# Side-chain replacements in a minibinder against cytochrome c

The starting design is a helical minibinder of 80 residues, modelled with its first, second and fourth helices against cytochrome c.

Target sequence: MKLTQKKSIPIMLTFLMTLLALQVTRAQTQWEAPASADNLNNPLKNDATAAESGKRTFRMLCVICHGAKGKGDGMGGAGLTPKPTDLTSTEVQSQTDGALFWKLTNGKPPMASYETALPENKRWELINYIRTLNK

Starting design: DDDDFFDDVDLNNEEDKEMKPFFKLEKEILKTAKKMKKQKKSTADLEKYLKKKVKAFEKKYPNNAELMKEVAKIILIIYQ

Predicted starting complex, target first:
Amino acid sequence: MKLTQKKSIPIMLTFLMTLLALQVTRAQTQWEAPASADNLNNPLKNDATAAESGKRTFRMLCVICHGAKGKGDGMGGAGLTPKPTDLTSTEVQSQTDGALFWKLTNGKPPMASYETALPENKRWELINYIRTLNK
Amino acid sequence: DDDDFFDDVDLNNEEDKEMKPFFKLEKEILKTAKKMKKQKKSTADLEKYLKKKVKAFEKKYPNNAELMKEVAKIILIIYQ
């Protein structure tokens, strides 16, 4: 009669290892704007030229870490923890303009706050450009 | 690829012509920081180099100096 306990141990260990991996993954992606940020309205939402201006600002400040196409693969991001977010992802693109604006405004190390360095209209232009990265 | 960073700059546009020195310096200091990291230079060595480059840029292009200071801060963060 074979003891079934030894078979159960490898399955439990595999399940435990997958649960631990899920926990680590969730901890790395937890940067959430407060719900009140969803009430911020993008004054440039319908401005056809805003995304082009935002592209220029993105190349100046964001490409180093987020990459030229915003995929989080910029060479400056390779050593960062957490790694730069993929701005083309559903995780980012499903956020409101207000939530994205709040994140640009406040930052979360290693990502800088742009409250002082970029006027509000420049931060909104970046949001419009980031929306064009939707693949 | 680093060269793809700047492929879309329209050098004939007046606004982009003003930005050409910004992108040129940004590319230069990023390449130098990568080299210094391979050479195991200290963060203090990089900061000294960046301060000198940003100061020279500010004298010629004061309107974009604050943005170049932001680039320098980003490069110091990624150097760690």

Binder helices 1 and 2 cover target M60, V63, I64 and M75, and their acidic residues pair with target R56 and R59. Helix 4 lies across target L61 and I64 and reaches the loops bearing L80, P110 and A117. All structures and outcomes here are predictions, and none rests on a binding measurement. Each design makes a replacement in the running best, which is initially the starting design.

## 1. E15D

Binder E15, in helix 2, forms a salt bridge with target R56. Shortening it to aspartate leaves predicted affinity about the same, and the starting design stays. D15 has no lasting partner on the target, which suggests that the bridge contributes little.

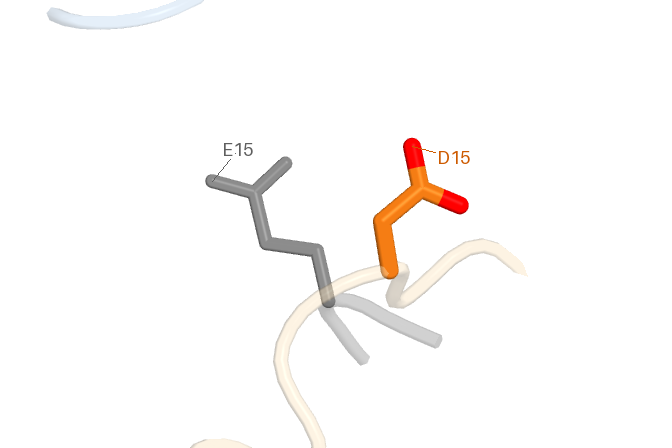
E15D, with the old binder laid onto the new pose, the old side chain gray and the new one orange; target residues, blue in close-ups, are too distant to appear here. These views use one predicted model apiece and draw its polar contacts as dashes; the text counts only contacts that most of the models share.

## 2. L67N

In helix 4, binder L67 rests against target M60. With asparagine there, the modelled interface is about as good, so leucine is kept. N67 still meets M60, and new contacts elsewhere, including binder E70 with target L61, may offset the loss of hydrophobic surface.

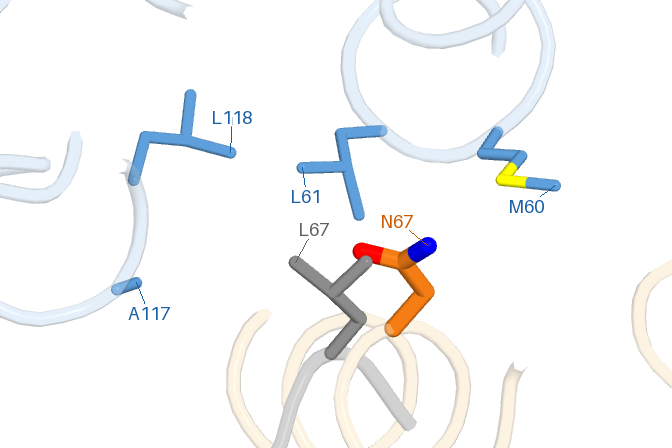
L67N with target M60, L61, A117 and L118.

## 3. E70Q

Binder E70, also in helix 4, touches target A117. Its replacement by glutamine is expected to enhance affinity, and this design becomes the running best. Q70 keeps that contact, adds target L61 and Y114, and hydrogen-bonds to the backbone of target S113. Binder I74 also gains target Y114, while binder L30 loses target M75. A neutral amide is easier to bury than a carboxylate and can donate a hydrogen bond, which probably explains the gain.

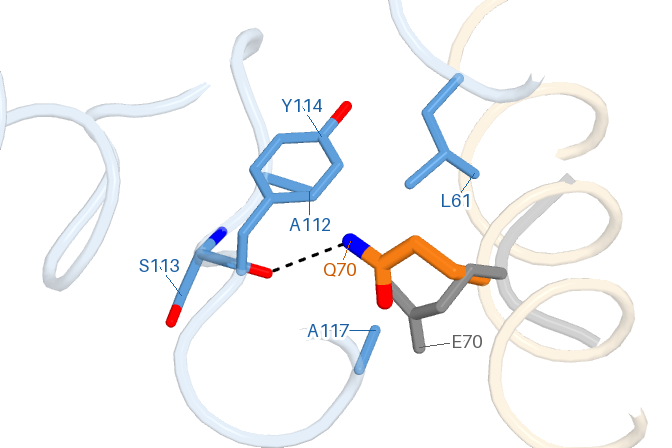
E70Q among target L61, A112, S113, Y114 and A117.

## 4. L67N

Asparagine again replaces binder L67, which lies on target M60, now with Q70 present. The result is a predicted loss, and leucine stays. N67 still touches M60 and binder I75 gains target I64, but binder I74 loses target Y114. The replacement may disturb the arrangement that comes with Q70, so tolerance in one background need not carry over to another.

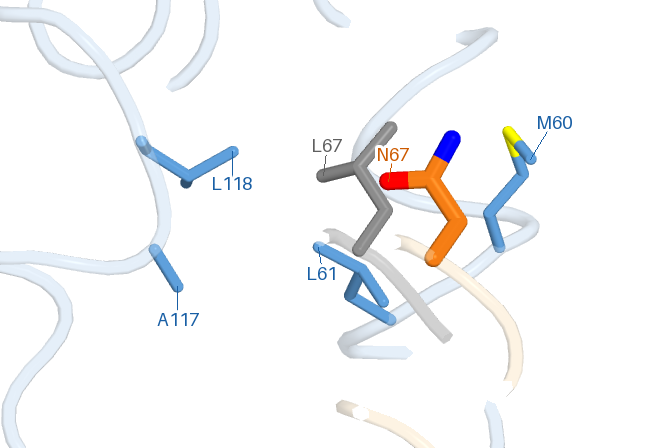
L67N beside target M60, L61, A117 and L118.

## 5. D8Y

In the running best, binder D8 of helix 1 makes a salt bridge with target K55. Tyrosine brings no clear predicted change and is not adopted. Its ring lies against target E52 and K55, apparently trading a charge pair for packing of similar value.

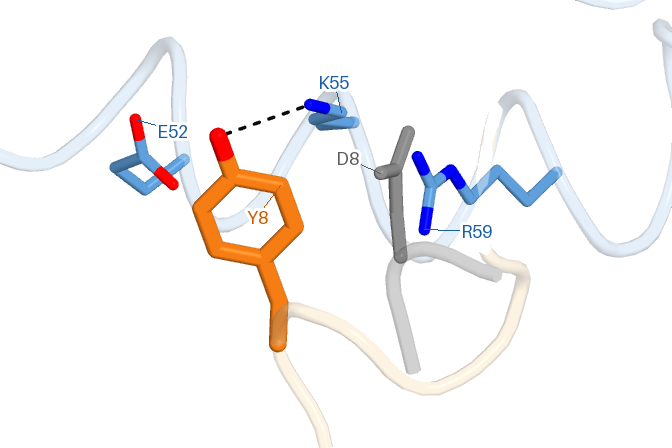
D8Y with target E52, K55 and R59, the old binder laid onto the new pose.

## 6. D7E

Binder D7, in helix 1, has no persistent contact with the target. The glutamate design is expected to bind about equally well, leaving the running best unchanged. E7 finds no partner either, and the bridge from binder D16 to target R56 disappears at no evident cost.

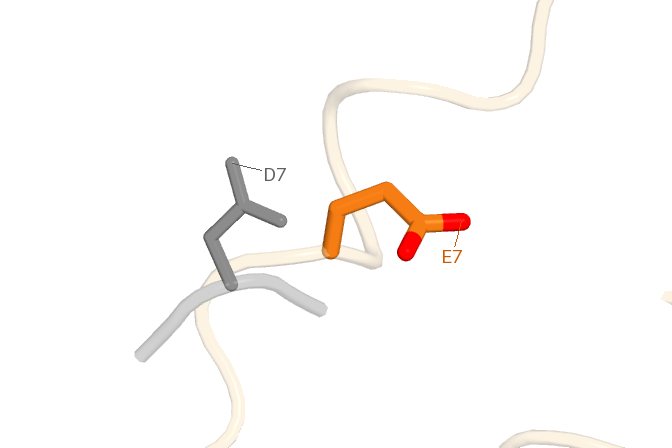
D7E, with no target residue near enough to draw.

## 7. F23Y

The ring of binder F23, in helix 2, sits against target R59 and M60. With tyrosine, the design is predicted to bind far more weakly and is set aside. Y23 keeps M60 but loses R59, and binder I74 parts from target Y114. The added hydroxyl probably fits poorly here, shifting the ring and perhaps the wider interface.

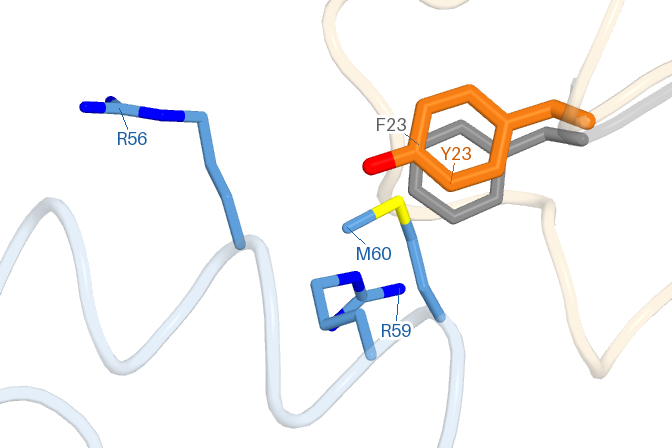
F23Y against target R56, R59 and M60.

## 8. Q70L

Binder Q70 contacts target L61, Y114 and A117 and bonds to the S113 backbone. Leucine is expected to reduce affinity sharply, so glutamine remains. L70 touches the same side chains but cannot form the hydrogen bond. Since glutamate also does worse than glutamine, the position seems to need the amide's hydrogen bond, beyond simple removal of charge.

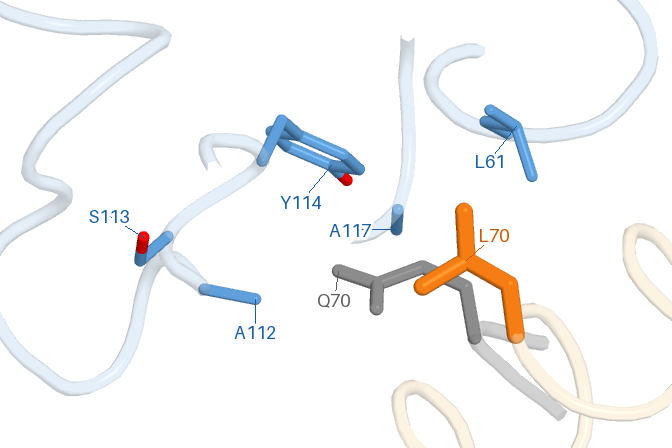
Q70L among target L61, A112, S113, Y114 and A117.

## 9. I78V

Near the end of helix 4, binder I78 fits against target C65 and G76. Valine causes a large predicted loss and is dropped. V78 retains G76 but no longer reaches C65. Although binder F5 gains target I64, that apparently cannot make up for the shorter side chain.

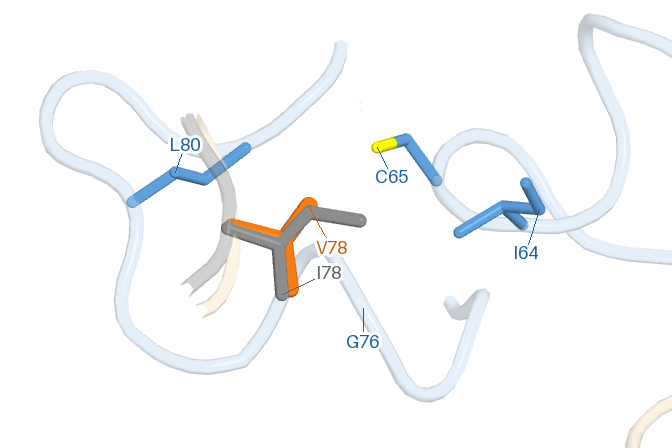
I78V with target I64, C65, G76 and L80.

## 10. F5L

Binder F5, in helix 1, leans on target V63. Predicted binding holds steady with leucine, and the running best stands. L5 makes the same contact, so an aromatic ring seems unnecessary.

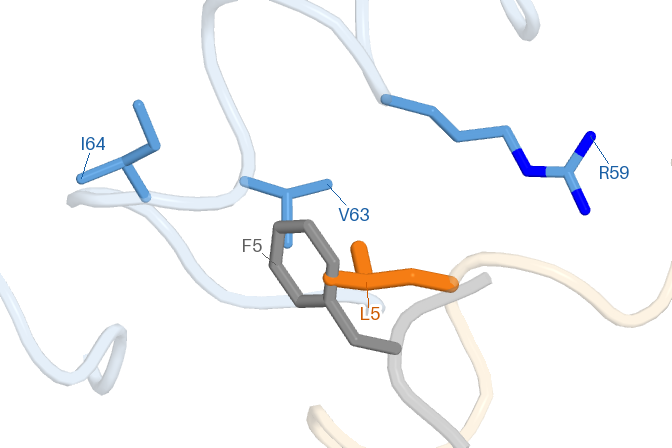
F5L near target R59, V63 and I64.

## 11. F5W

Tryptophan next replaces binder F5 beside target V63. The modelled interface neither improves nor deteriorates appreciably, and phenylalanine stays. W5 reaches target I64 as well as V63, but this position appears indifferent to the size of the hydrophobic residues tried.

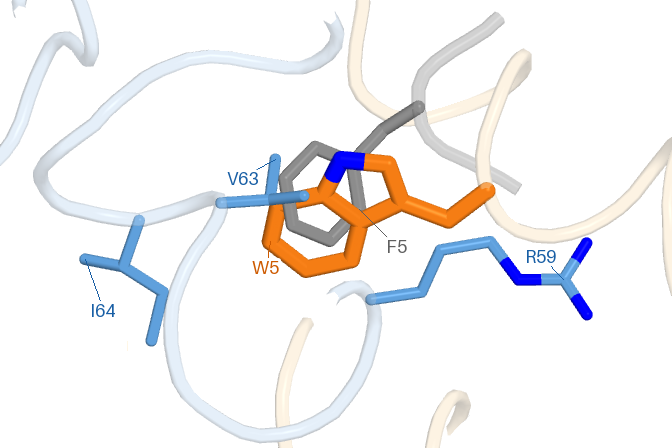
F5W near target R59, V63 and I64.

## 12. I77T

Binder I77, in helix 4, lies against P110 in a target loop. The threonine design is expected to be a weaker binder and is not carried forward. T77 only grazes P110, and binder I74 loses target Y114. A smaller, more polar side chain probably covers the proline ring less well.

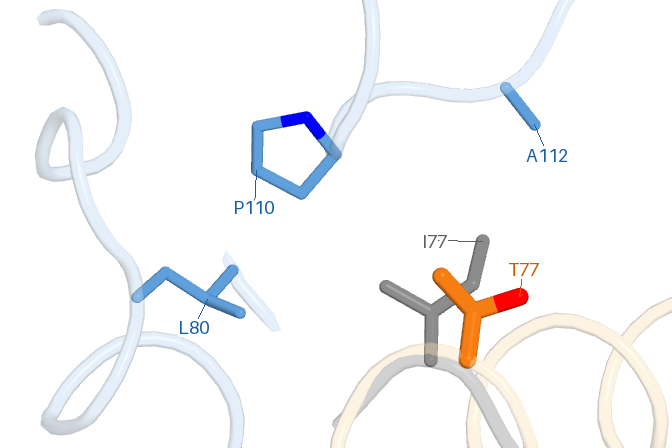
I77T with target L80, P110 and A112.

## 13. D16Y

Binder D16, in helix 2, is salt-bridged to target R56. Tyrosine makes little difference to predicted affinity, so aspartate is retained. Y16 lies along the same arginine, again suggesting that an individual charge pair here is replaceable.

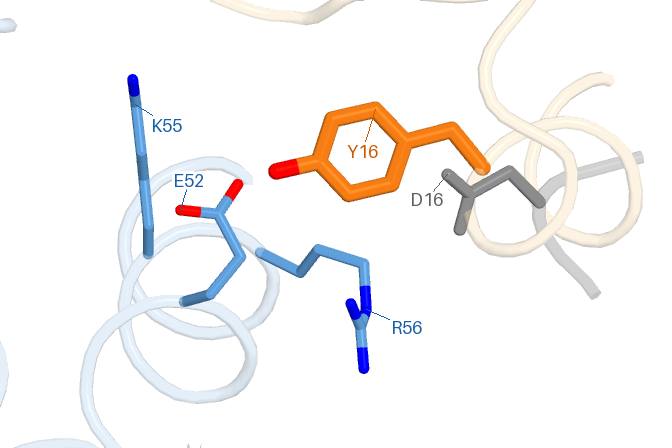
D16Y beside target E52, K55 and R56.

## 14. I78S

Serine replaces binder I78, the neighbour of target C65 and G76. The modelled interface deteriorates greatly, and isoleucine stays. S78 touches only G76. Nonpolar valine and polar serine both lose C65, which points to insufficient reach as the shared cause.

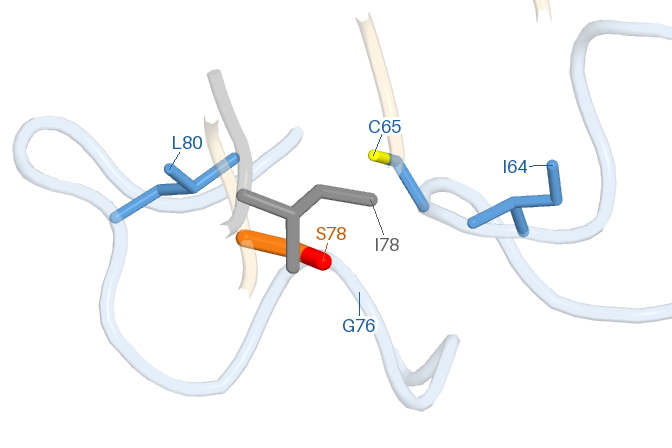
I78S with target I64, C65, G76 and L80.

## 15. I74L

From helix 4, binder I74 contacts target I64 and Y114. Its isomer leucine is expected to reduce affinity severely and is not kept. The design cannot be placed reliably on the target, so its contacts offer no explanation. The site may depend on the branching of isoleucine, since the two residues are alike in size and hydrophobicity.

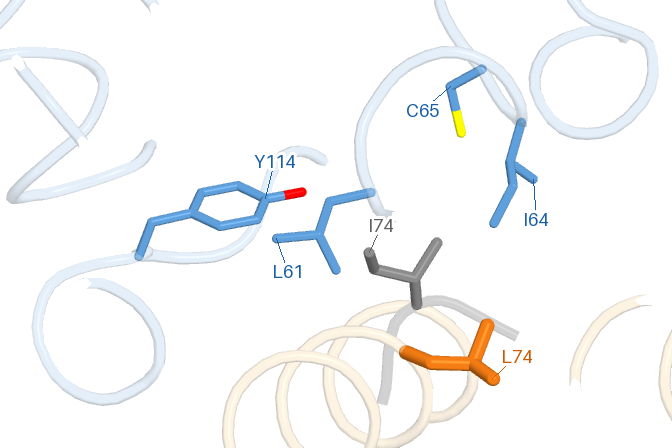
I74L laid onto the earlier design's pose, with target L61, I64, C65 and Y114.

## 16. M19A

Binder M19, in helix 2, spans target R56 and M60. Trimming it to alanine is predicted to be roughly neutral, and the running best is unchanged. A19 makes only glancing contact with M60, so methionine's packing seems dispensable, perhaps because binder F22 and F23 also cover that residue.

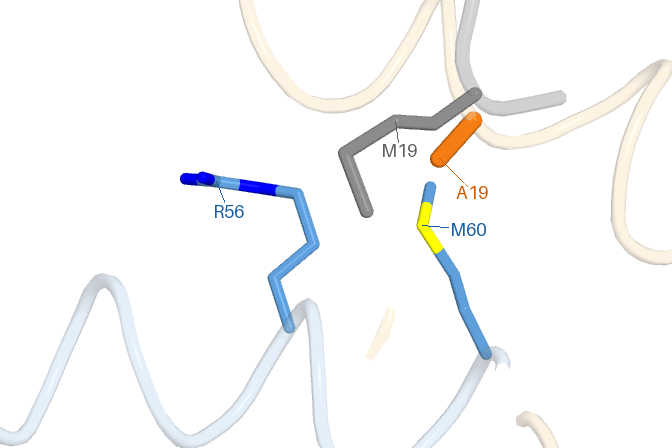
M19A with target R56 and M60.

## 17. L67K

Lysine takes the place of binder L67, next to target M60. This design is predicted to bind more tightly and becomes the running best, with Q70 retained. K67 keeps M60 and extends to target L61 and L118, while binder F5 gains target R59. No salt bridge appears for the lysine, so the benefit likely comes from its long aliphatic stem, which reaches farther than leucine or asparagine.

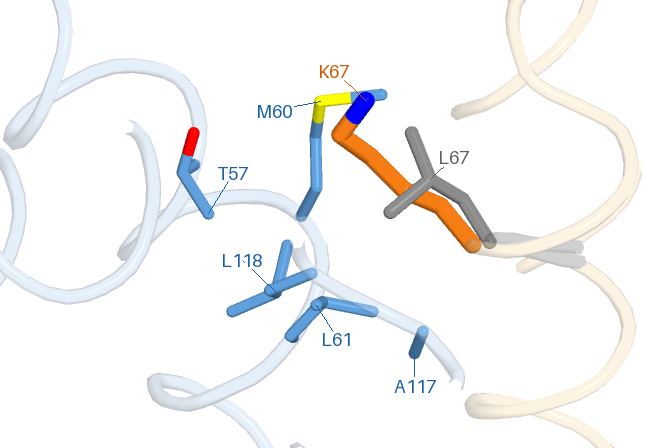
L67K among target T57, M60, L61, A117 and L118.

## 18. F22L

Binder F22, in helix 2, presses against target M60. Leucine brings a predicted loss, and phenylalanine is kept. L22 still meets M60, but other contacts rearrange: binder E26 moves from target I64 to M60, binder I74 moves from target I64 to L61, and binder K67 loses L61. The larger ring may help hold the helices in position on the target.

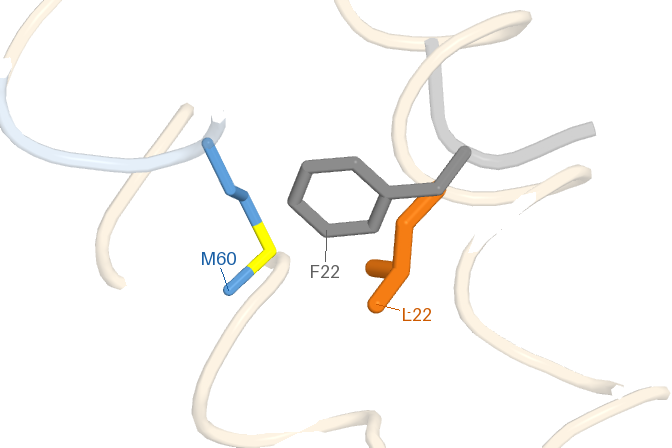
F22L against target M60.

## The final design

The best design overall is L67K+E70Q, which is expected to be a stronger binder than the starting design. Its interface is predicted with confidence.

Final sequence: DDDDFFDDVDLNNEEDKEMKPFFKLEKEILKTAKKMKKQKKSTADLEKYLKKKVKAFEKKYPNNAEKMKQVAKIILIIYQ

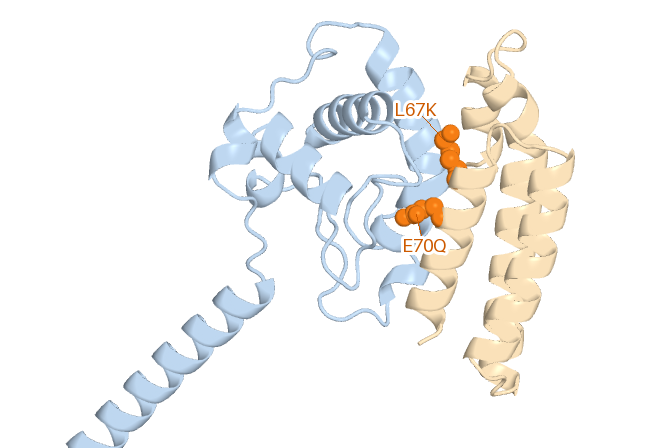
The whole final complex, with the target pale blue, the binder pale orange and the side chains of L67K+E70Q as orange spheres.

## What this target wants from a binder

The predictions favor a closely fitted helix 4. Binder position 70 does best with glutamine, which hydrogen-bonds to the target S113 backbone, and position 67 with lysine, which stretches across target M60, L61 and L118. Isoleucine is preferred at binder 74 against target I64 and Y114, at 77 against target P110, and at 78 against target C65 and G76. In helix 2, the models favor phenylalanine at both 22 and 23, around target M60.

The predictions argue against shortening binder 22, 77 or 78, adding a hydroxyl at 23, or moving the branch at 74. They also disfavor glutamate or leucine at 70, and asparagine at 67 once Q70 is present. Binder positions 5, 7, 8, 15, 16 and 19 tolerate the single replacements tried without a predicted gain, so the fit of the central side chains appears to matter more than any one of the outlying salt bridges.